The target is a transcriptional repressor from Acholeplasmataceae, or possibly one domain of it. Its binding site combines an exposed strand edge with neighbouring loops and a helix.

Target sequence: MRMTKNRKIVLNLLKQAKKPLSAEDIANELIKDKIDLSTIYRSLDYFDDNNLLLRFHFNNKSYYILNSSNHHHYFVCTNCLSMHEIECYLKDTLEALKTKNNFTVTNHEINIYGLCDICSNL

Starting minibinder, 82 residues: GNNDEEVTKRSFRRLEESKNGEVEIDIEIEKKKSKDGTPVDITIYIRIYAKGKLTLEDINEIVKEVFENPEVKDFLEKFLSQ

The two are predicted to dock like this:
Amino acid sequence: MRMTKNRKIVLNLLKQAKKPLSAEDIANELIKDKIDLSTIYRSLDYFDDNNLLLRFHFNNKSYYILNSSNHHHYFVCTNCLSMHEIECYLKDTLEALKTKNNFTVTNHEINIYGLCDICSNL
Amino acid sequence: GNNDEEVTKRSFRRLEESKNGEVEIDIEIEKKKSKDGTPVDITIYIRIYAKGKLTLEDINEIVKEVFENPEVKDFLEKFLSQ
Repeated sequence: MRMTKNRKIVLNLLKQAKKPLSAEDIANELIKDKIDLSTIYRSLDYFDDNNLLLRFHFNNKSYYILNSSNHHHYFVCTNCLSMHEIECYLKDTLEALKTKNNFTVTNHEINIYGLCDICSNL
Repeated sequence: GNNDEEVTKRSFRRLEESKNGEVEIDIEIEKKKSKDGTPVDITIYIRIYAKGKLTLEDINEIVKEVFENPEVKDFLEKFLSQ
């Protein structure tokens, strides 16, 4: 596994993040490091390929945060980016589909996007 | 130019009416086969876009309704049972 200087800088920013960040958010935070947007996208792709990230997509934009809890089911507020874990309702369905030994669903994500209580009252 | 194995994708999109307003359901299934014949990696992405006010109880009910939908179940079963 190859950790370039730029990948380490992006990873350290993601480790400090308390809410999902877009690639543009990351670029703005790293202006002093002179890391351009294309390098940020390549770093995000690398981390995503290694299953290190949660990726959220809404309003034609992607947002990223480290998956430190190894949980994959969230409600995400589209205004404030707050995250709330939701229960997995797919386990029983996936177990029923595992009738053959020839395949296994290795990953699944359930994400809900909308406005939280606070943002819906603004 | 990727170093990826064979990848197949299938998508399902529907607009549904729930008691909390209109909900858009977007399901993507991705199957990857390795070049050396190792087992298929299957990833399921489910994205639900709700437009009404949501409590945690509303969120759990919407997810339950999505997976009780026969068209959603049929899509999952058809693509996964290849």

At the start, the binder's third strand pairs through backbone hydrogen bonds with the target strand around N107 to Y113. The binder's first helix rests on target F75, Y89, L90, I110 and I112, while its second reaches target L97 and F103. All structures and binding effects here are computed, and none is measured. Each design adds mutations to the baseline, meaning the best design so far.

Do P39→K and T43→E make the binder–target association less stable? No, it is predicted to become more stable, and both mutations carry forward. Binder position 39 has no lasting contact either way, and E43 only grazes target N107, where threonine rested. However, binder V40 and I42 gain backbone hydrogen bonds to target T104, while I42 loses its bond to N107. Extended strand pairing may explain the gain, though neither mutation is isolated.

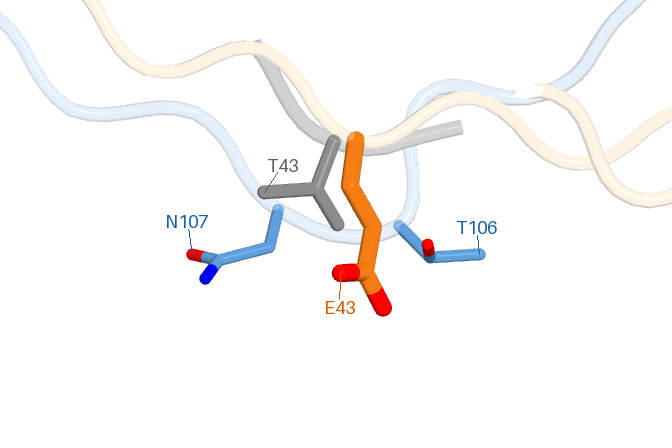
T43→E beside target T106 and N107, with the old side chain gray, the new one orange and target residues blue. These views use one predicted model apiece and draw its polar contacts as dashes; the discussion ignores those that don't recur across predictions.

How does binding shift, if at all, with I42→L, I48→Y and E77→S? Predicted binding shifts sharply downward, so the baseline stays. The binder moves, and L42 pairs with target N107 and E109 instead of T104 and T106. Binder Y48 loses isoleucine's contact with target I112 and its backbone bond to N111, while S77 scarcely reaches target L97. Isoleucine favors strands, so replacing it may unsettle the alignment.

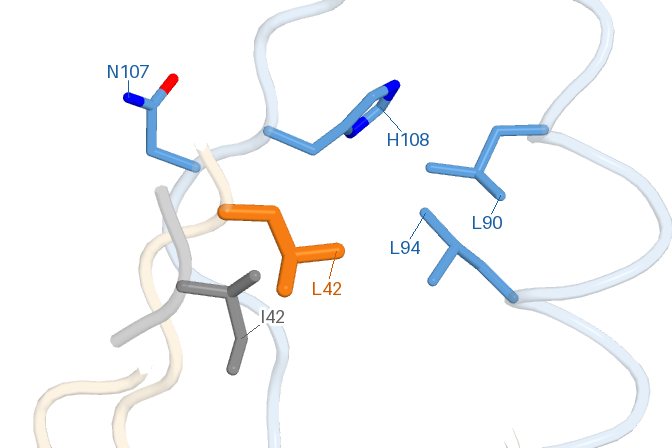
I42→L near target L90, L94, N107 and H108, with the old binder laid onto the new pose.

Does a design with K39→E, I42→V and F67→I retain, exceed or fall short of the baseline's binding? It exceeds it in the prediction and becomes the baseline. Binder V42 keeps its backbone bonds and its contact with target F103, I67 covers target Y89, L90 and I110 as phenylalanine did, and E39 makes no lasting contact. Such similar contacts leave the gain largely unexplained.

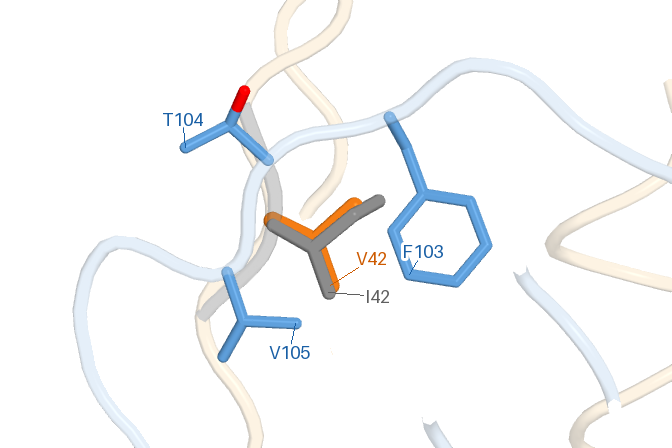
I42→V beside target F103, T104 and V105.

Is the combination of I59→V, K64→Y and L76→Y an upgrade for binding? No, it is a predicted sideways move and is not kept. Binder V59 still meets target F75 and I112, and Y64 still meets target Y89. The larger Y76 settles against target L90, T93 and L97, but binder I44 and I67 each lose a nonpolar contact, perhaps offsetting this.

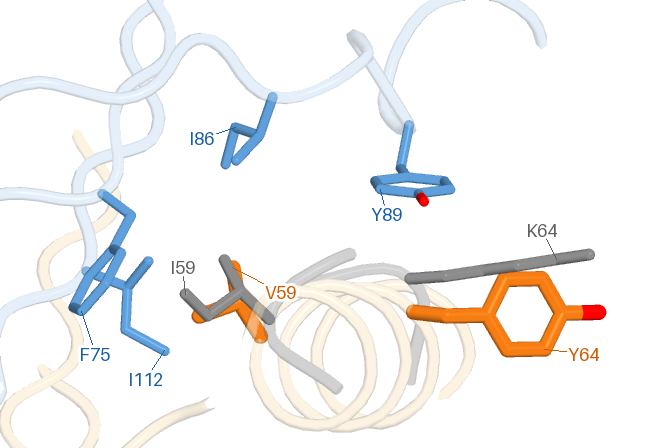
I59→V and K64→Y near target F75, I86, Y89 and I112.

Do V40→S and D41→L make the binder stickier? No, it is modelled as about equally sticky, and the baseline stands. Binder S40 stays against target F103 and adds a backbone bond to N102, while L41 lies on target T106 as aspartate did. This end of the strand may depend mainly on its backbone.

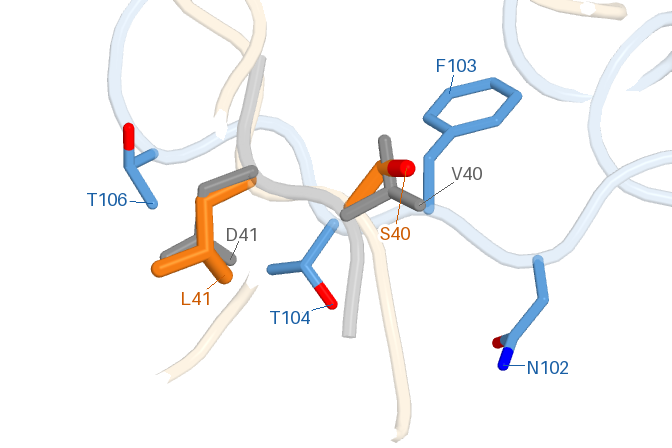
V40→S and D41→L along target N102, F103, T104 and T106.

If D41→G, E43→H and S81→E are introduced, does binding go down? Yes, predicted binding drops, and the design is set aside. Binder H43 gains a hydrogen bond to target T106, but G41 gives up aspartate's packing there. Binder position 81 still only brushes target N101. Glycine's flexibility may weaken the strand.

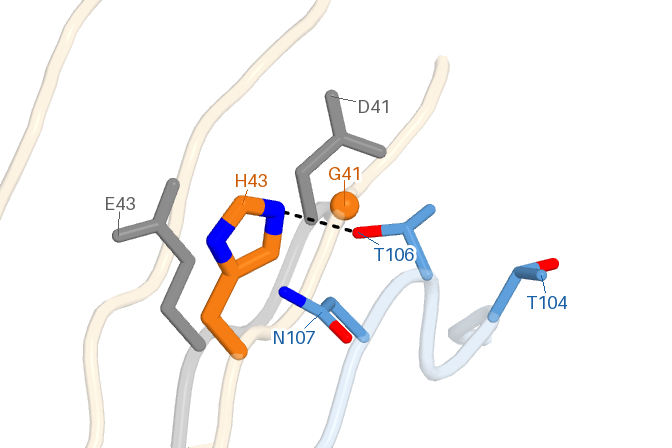
E43→H and D41→G near target T104, T106 and N107.

Do N60→P, K64→D and K73→Y make the association less stable? No, computed stability is about the same, so the baseline remains. Binder P60 keeps contact with target Y89, which the shorter D64 nearly loses. Binder Y73 lies against target T93 and L97, where lysine made little contact, so gains and losses may cancel.

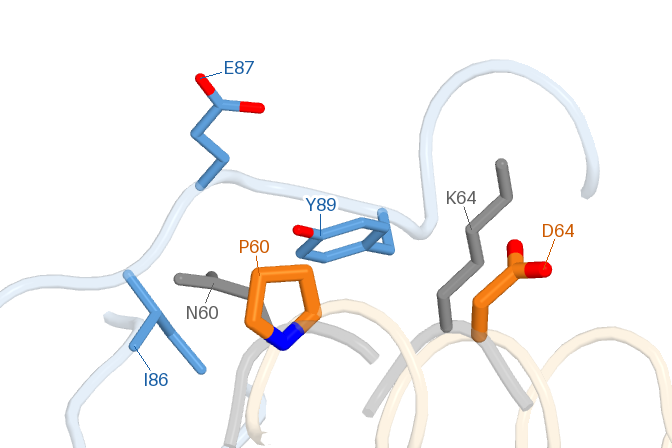
N60→P and K64→D beside target I86, E87 and Y89.

Which way, if any, does binding shift with E43→T, N60→H and I67→F? It shifts far downward in the prediction, and nothing is kept. Binder F67 retains isoleucine's partners, but the binder slides: T43 now meets target E109, H60 moves from target Y89 to I86, and binder T38 replaces V42 opposite target T104. The altered strand alignment is a plausible cause.

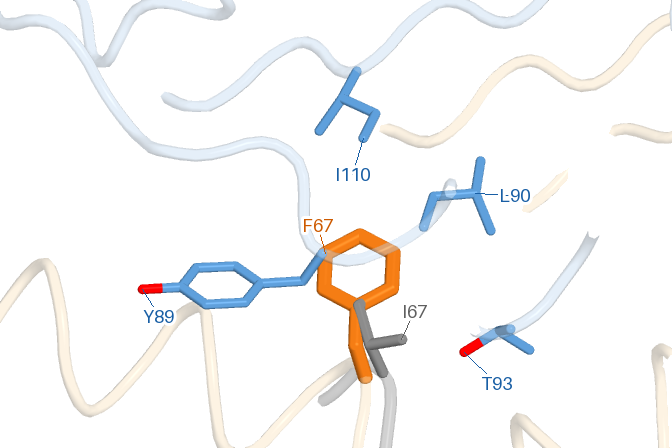
I67→F among target Y89, L90, T93 and I110.

With V40→A, I48→D and N60→W, does binding match, exceed or fall short of the baseline's? It is predicted to fall far short, and the design is dropped. Previously, binder V40, I48 and N60 met target F103, I112 and Y89, respectively. No reliable bound structure emerges now, so the new contacts are unknown. Burying aspartate's charge beside target I112 could be costly.

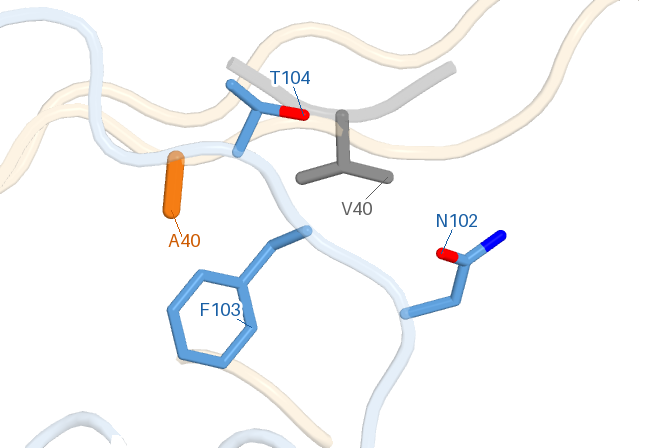
V40→A near target N102, F103 and T104, with the variant laid onto the baseline's pose.

Are D41→N, Y49→P and K53→L an upgrade over the baseline? No, they are a large predicted downgrade and are discarded. The binder shifts, with N41 bonding to target N107 where aspartate lay on T106. Binder P49 loses tyrosine's contacts with target H57, F58 and Y113, and L53 touches target N121 but forfeits lysine's salt bridge to D117. Proline may also distort the strand.

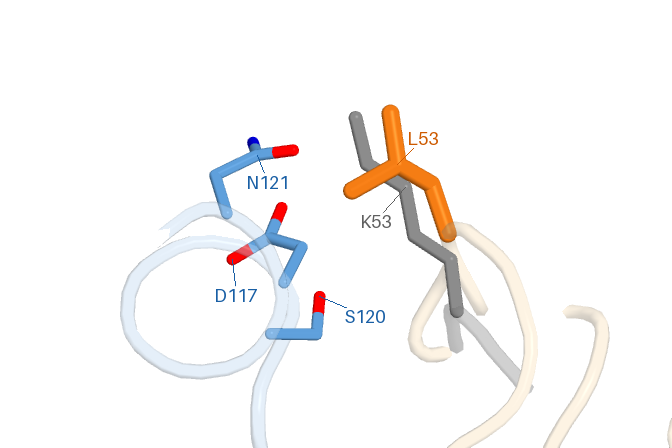
K53→L near target D117, S120 and N121.

Do Y45→K, R47→N and I59→A make the binder stickier? Yes, it is predicted to be stickier, and this becomes the baseline. Binder K45 loses tyrosine's hydrogen bond to target N107 but stays against E109, whose charge it complements. Binder N47 hydrogen-bonds to target Y113, which arginine only skimmed. The smaller A59 still touches target F75 and I112, and may make room for the preceding loop, where binder G52 gains a backbone bond to target L115 and binder L54 reaches target I112. No single mutation can be credited.

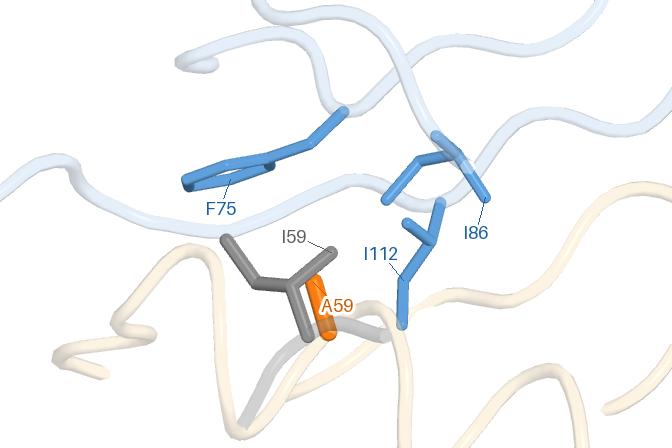
I59→A beside target F75, I86 and I112.

With K45→N and Y49→A, does binding go down? Yes, it is expected to drop, so neither is kept. Binder N45 hardly reaches target E109. Binder A49 loses the hydrogen bond to the backbone of target H57 and most of the ring's packing against F58 and Y113, a likely contributor to the decline.

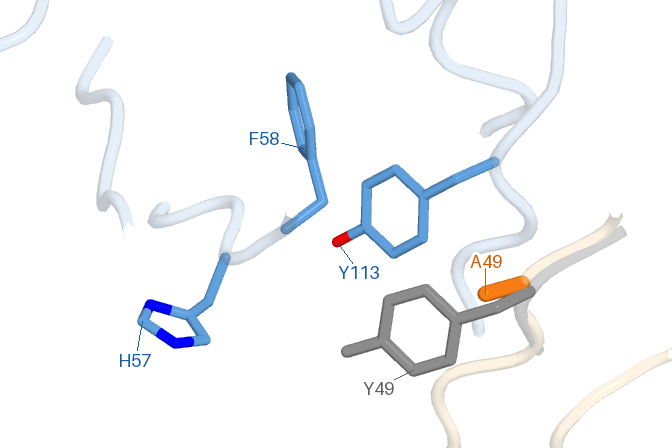
Y49→A near target H57, F58 and Y113.

Do I48→R, N60→Y and K73→H make the association less stable? Yes, it is predicted to be far less stable, and the baseline stays. Binder R48 loses contact with target I112 and the backbone bond to N111, suggesting that a long, charged side chain fits poorly. Binder Y60 loses the hydrogen bonds that asparagine makes to target E87 and Y89 in this baseline. Binder H73 remains peripheral, while V42 leaves target F103 and T104.

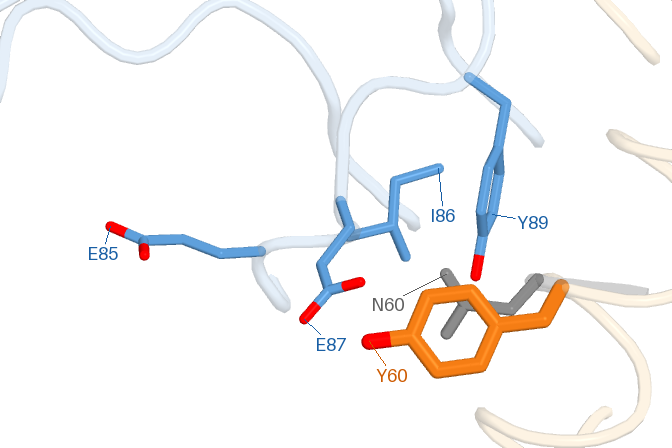
N60→Y beside target E85, I86, E87 and Y89.

How does binding shift, if at all, with L54→V, N60→F and L80→W? Modelled binding shifts downward, and the design is not kept. The shorter V54 still touches target F75 but no longer I112 or G114. Binder F60 stays on target I86 and Y89 without asparagine's hydrogen bonds. Binder W80 adds contact with target L97, apparently too little to compensate.

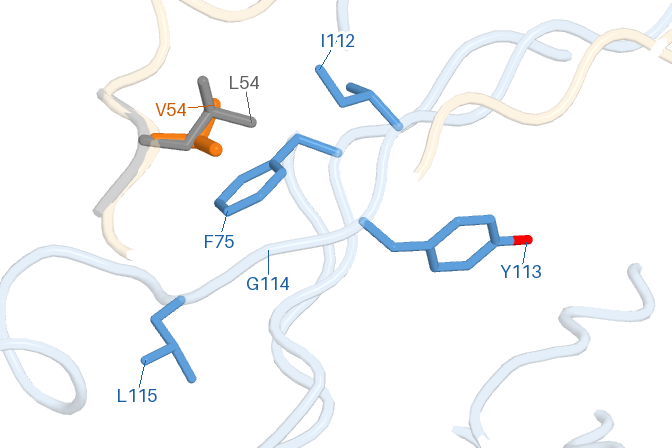
L54→V near target F75, I112, Y113, G114 and L115.

Does a design with V40→P and N47→E retain, exceed or fall short of the baseline's binding? It retains it in the prediction, without replacing the baseline. Binder P40 preserves valine's contacts with target F103 and T104, and E47 hydrogen-bonds to target Y113 as asparagine did, so both appear to fill the same roles.

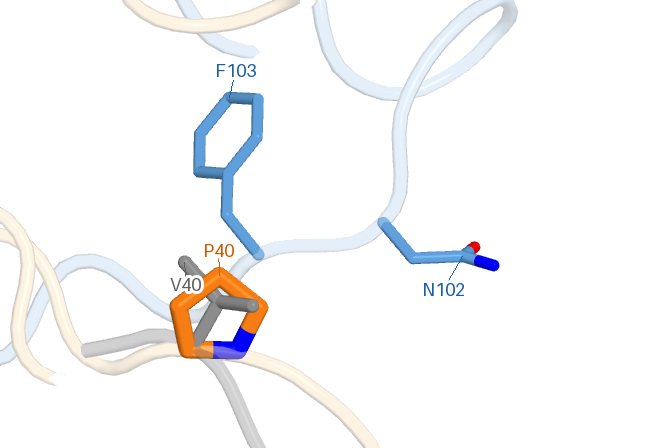
V40→P beside target N102 and F103.

Are V40→T, K45→S and E77→L an upgrade for binding? No, they are a computed sideways move and are left behind. Binder T40, shaped like valine, keeps its contacts with target F103 and T104. Binder S45 nearly loses target E109, and L77 stays on target L97 without glutamate's salt bridge to K100. Neither charge pairing seems essential.

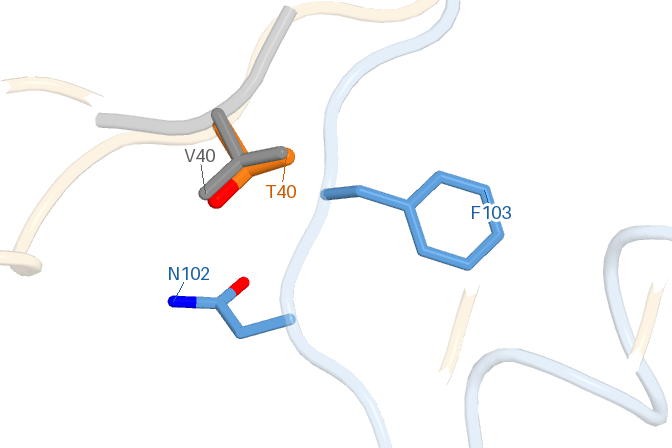
V40→T beside target N102 and F103.

Do K53→R, A59→G and S81→I make the binder stickier? No, it is predicted to be less sticky, and the baseline holds. Binder R53 preserves the salt bridge to target D117, and I81 makes fuller contact with target N101. Binder G59, however, loses target F75 and only grazes I112. Glycine may leave a gap and loosen the helix.

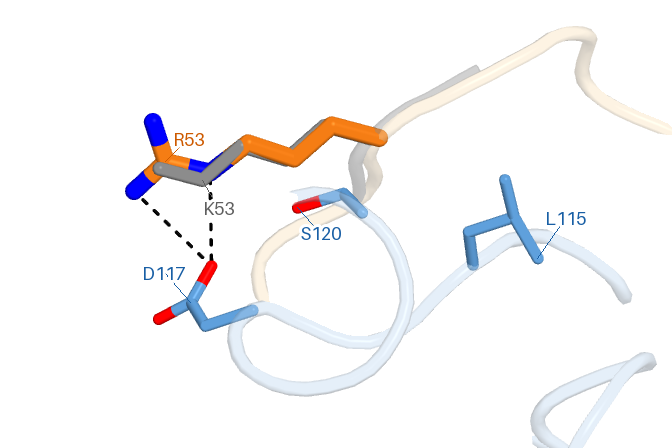
K53→R near target L115, D117 and S120.

The best design overall carries P39→E, I42→V, T43→E, Y45→K, R47→N, I59→A and F67→I, and is predicted to bind far better than the start.

Final sequence: GNNDEEVTKRSFRRLEESKNGEVEIDIEIEKKKSKDGTEVDVEIKINIYAKGKLTLEDANEIVKEVIENPEVKDFLEKFLSQ

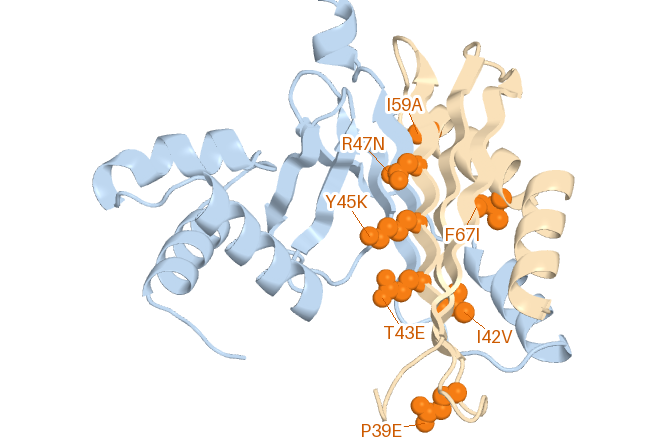
The final complex, with the target pale blue, the binder pale orange and side chains that differ from the start as orange spheres.

The predictions favor a binder strand, positions 40 to 50, that pairs with target T104 to Y113 without slipping. Because mutations come in groups, individual preferences are inferences. The strand is best served by branched nonpolar residues at 42, 44, 46 and especially 48, which faces target I112, along with a hydrogen-bonding side chain at 47 and tyrosine at 49. Beyond it, the predictions favor a positive charge at binder 53 for target D117, leucine at 54, a small nonpolar residue at 59, asparagine at 60, and aliphatic residues at 63 and 67 against target Y89 and I110. Binder positions 40, 45 and 77 appear more tolerant. The predictions disfavor charged or aromatic residues at 48, loss of the ring at 49, aromatic residues at 60, and glycine at 41 or 59.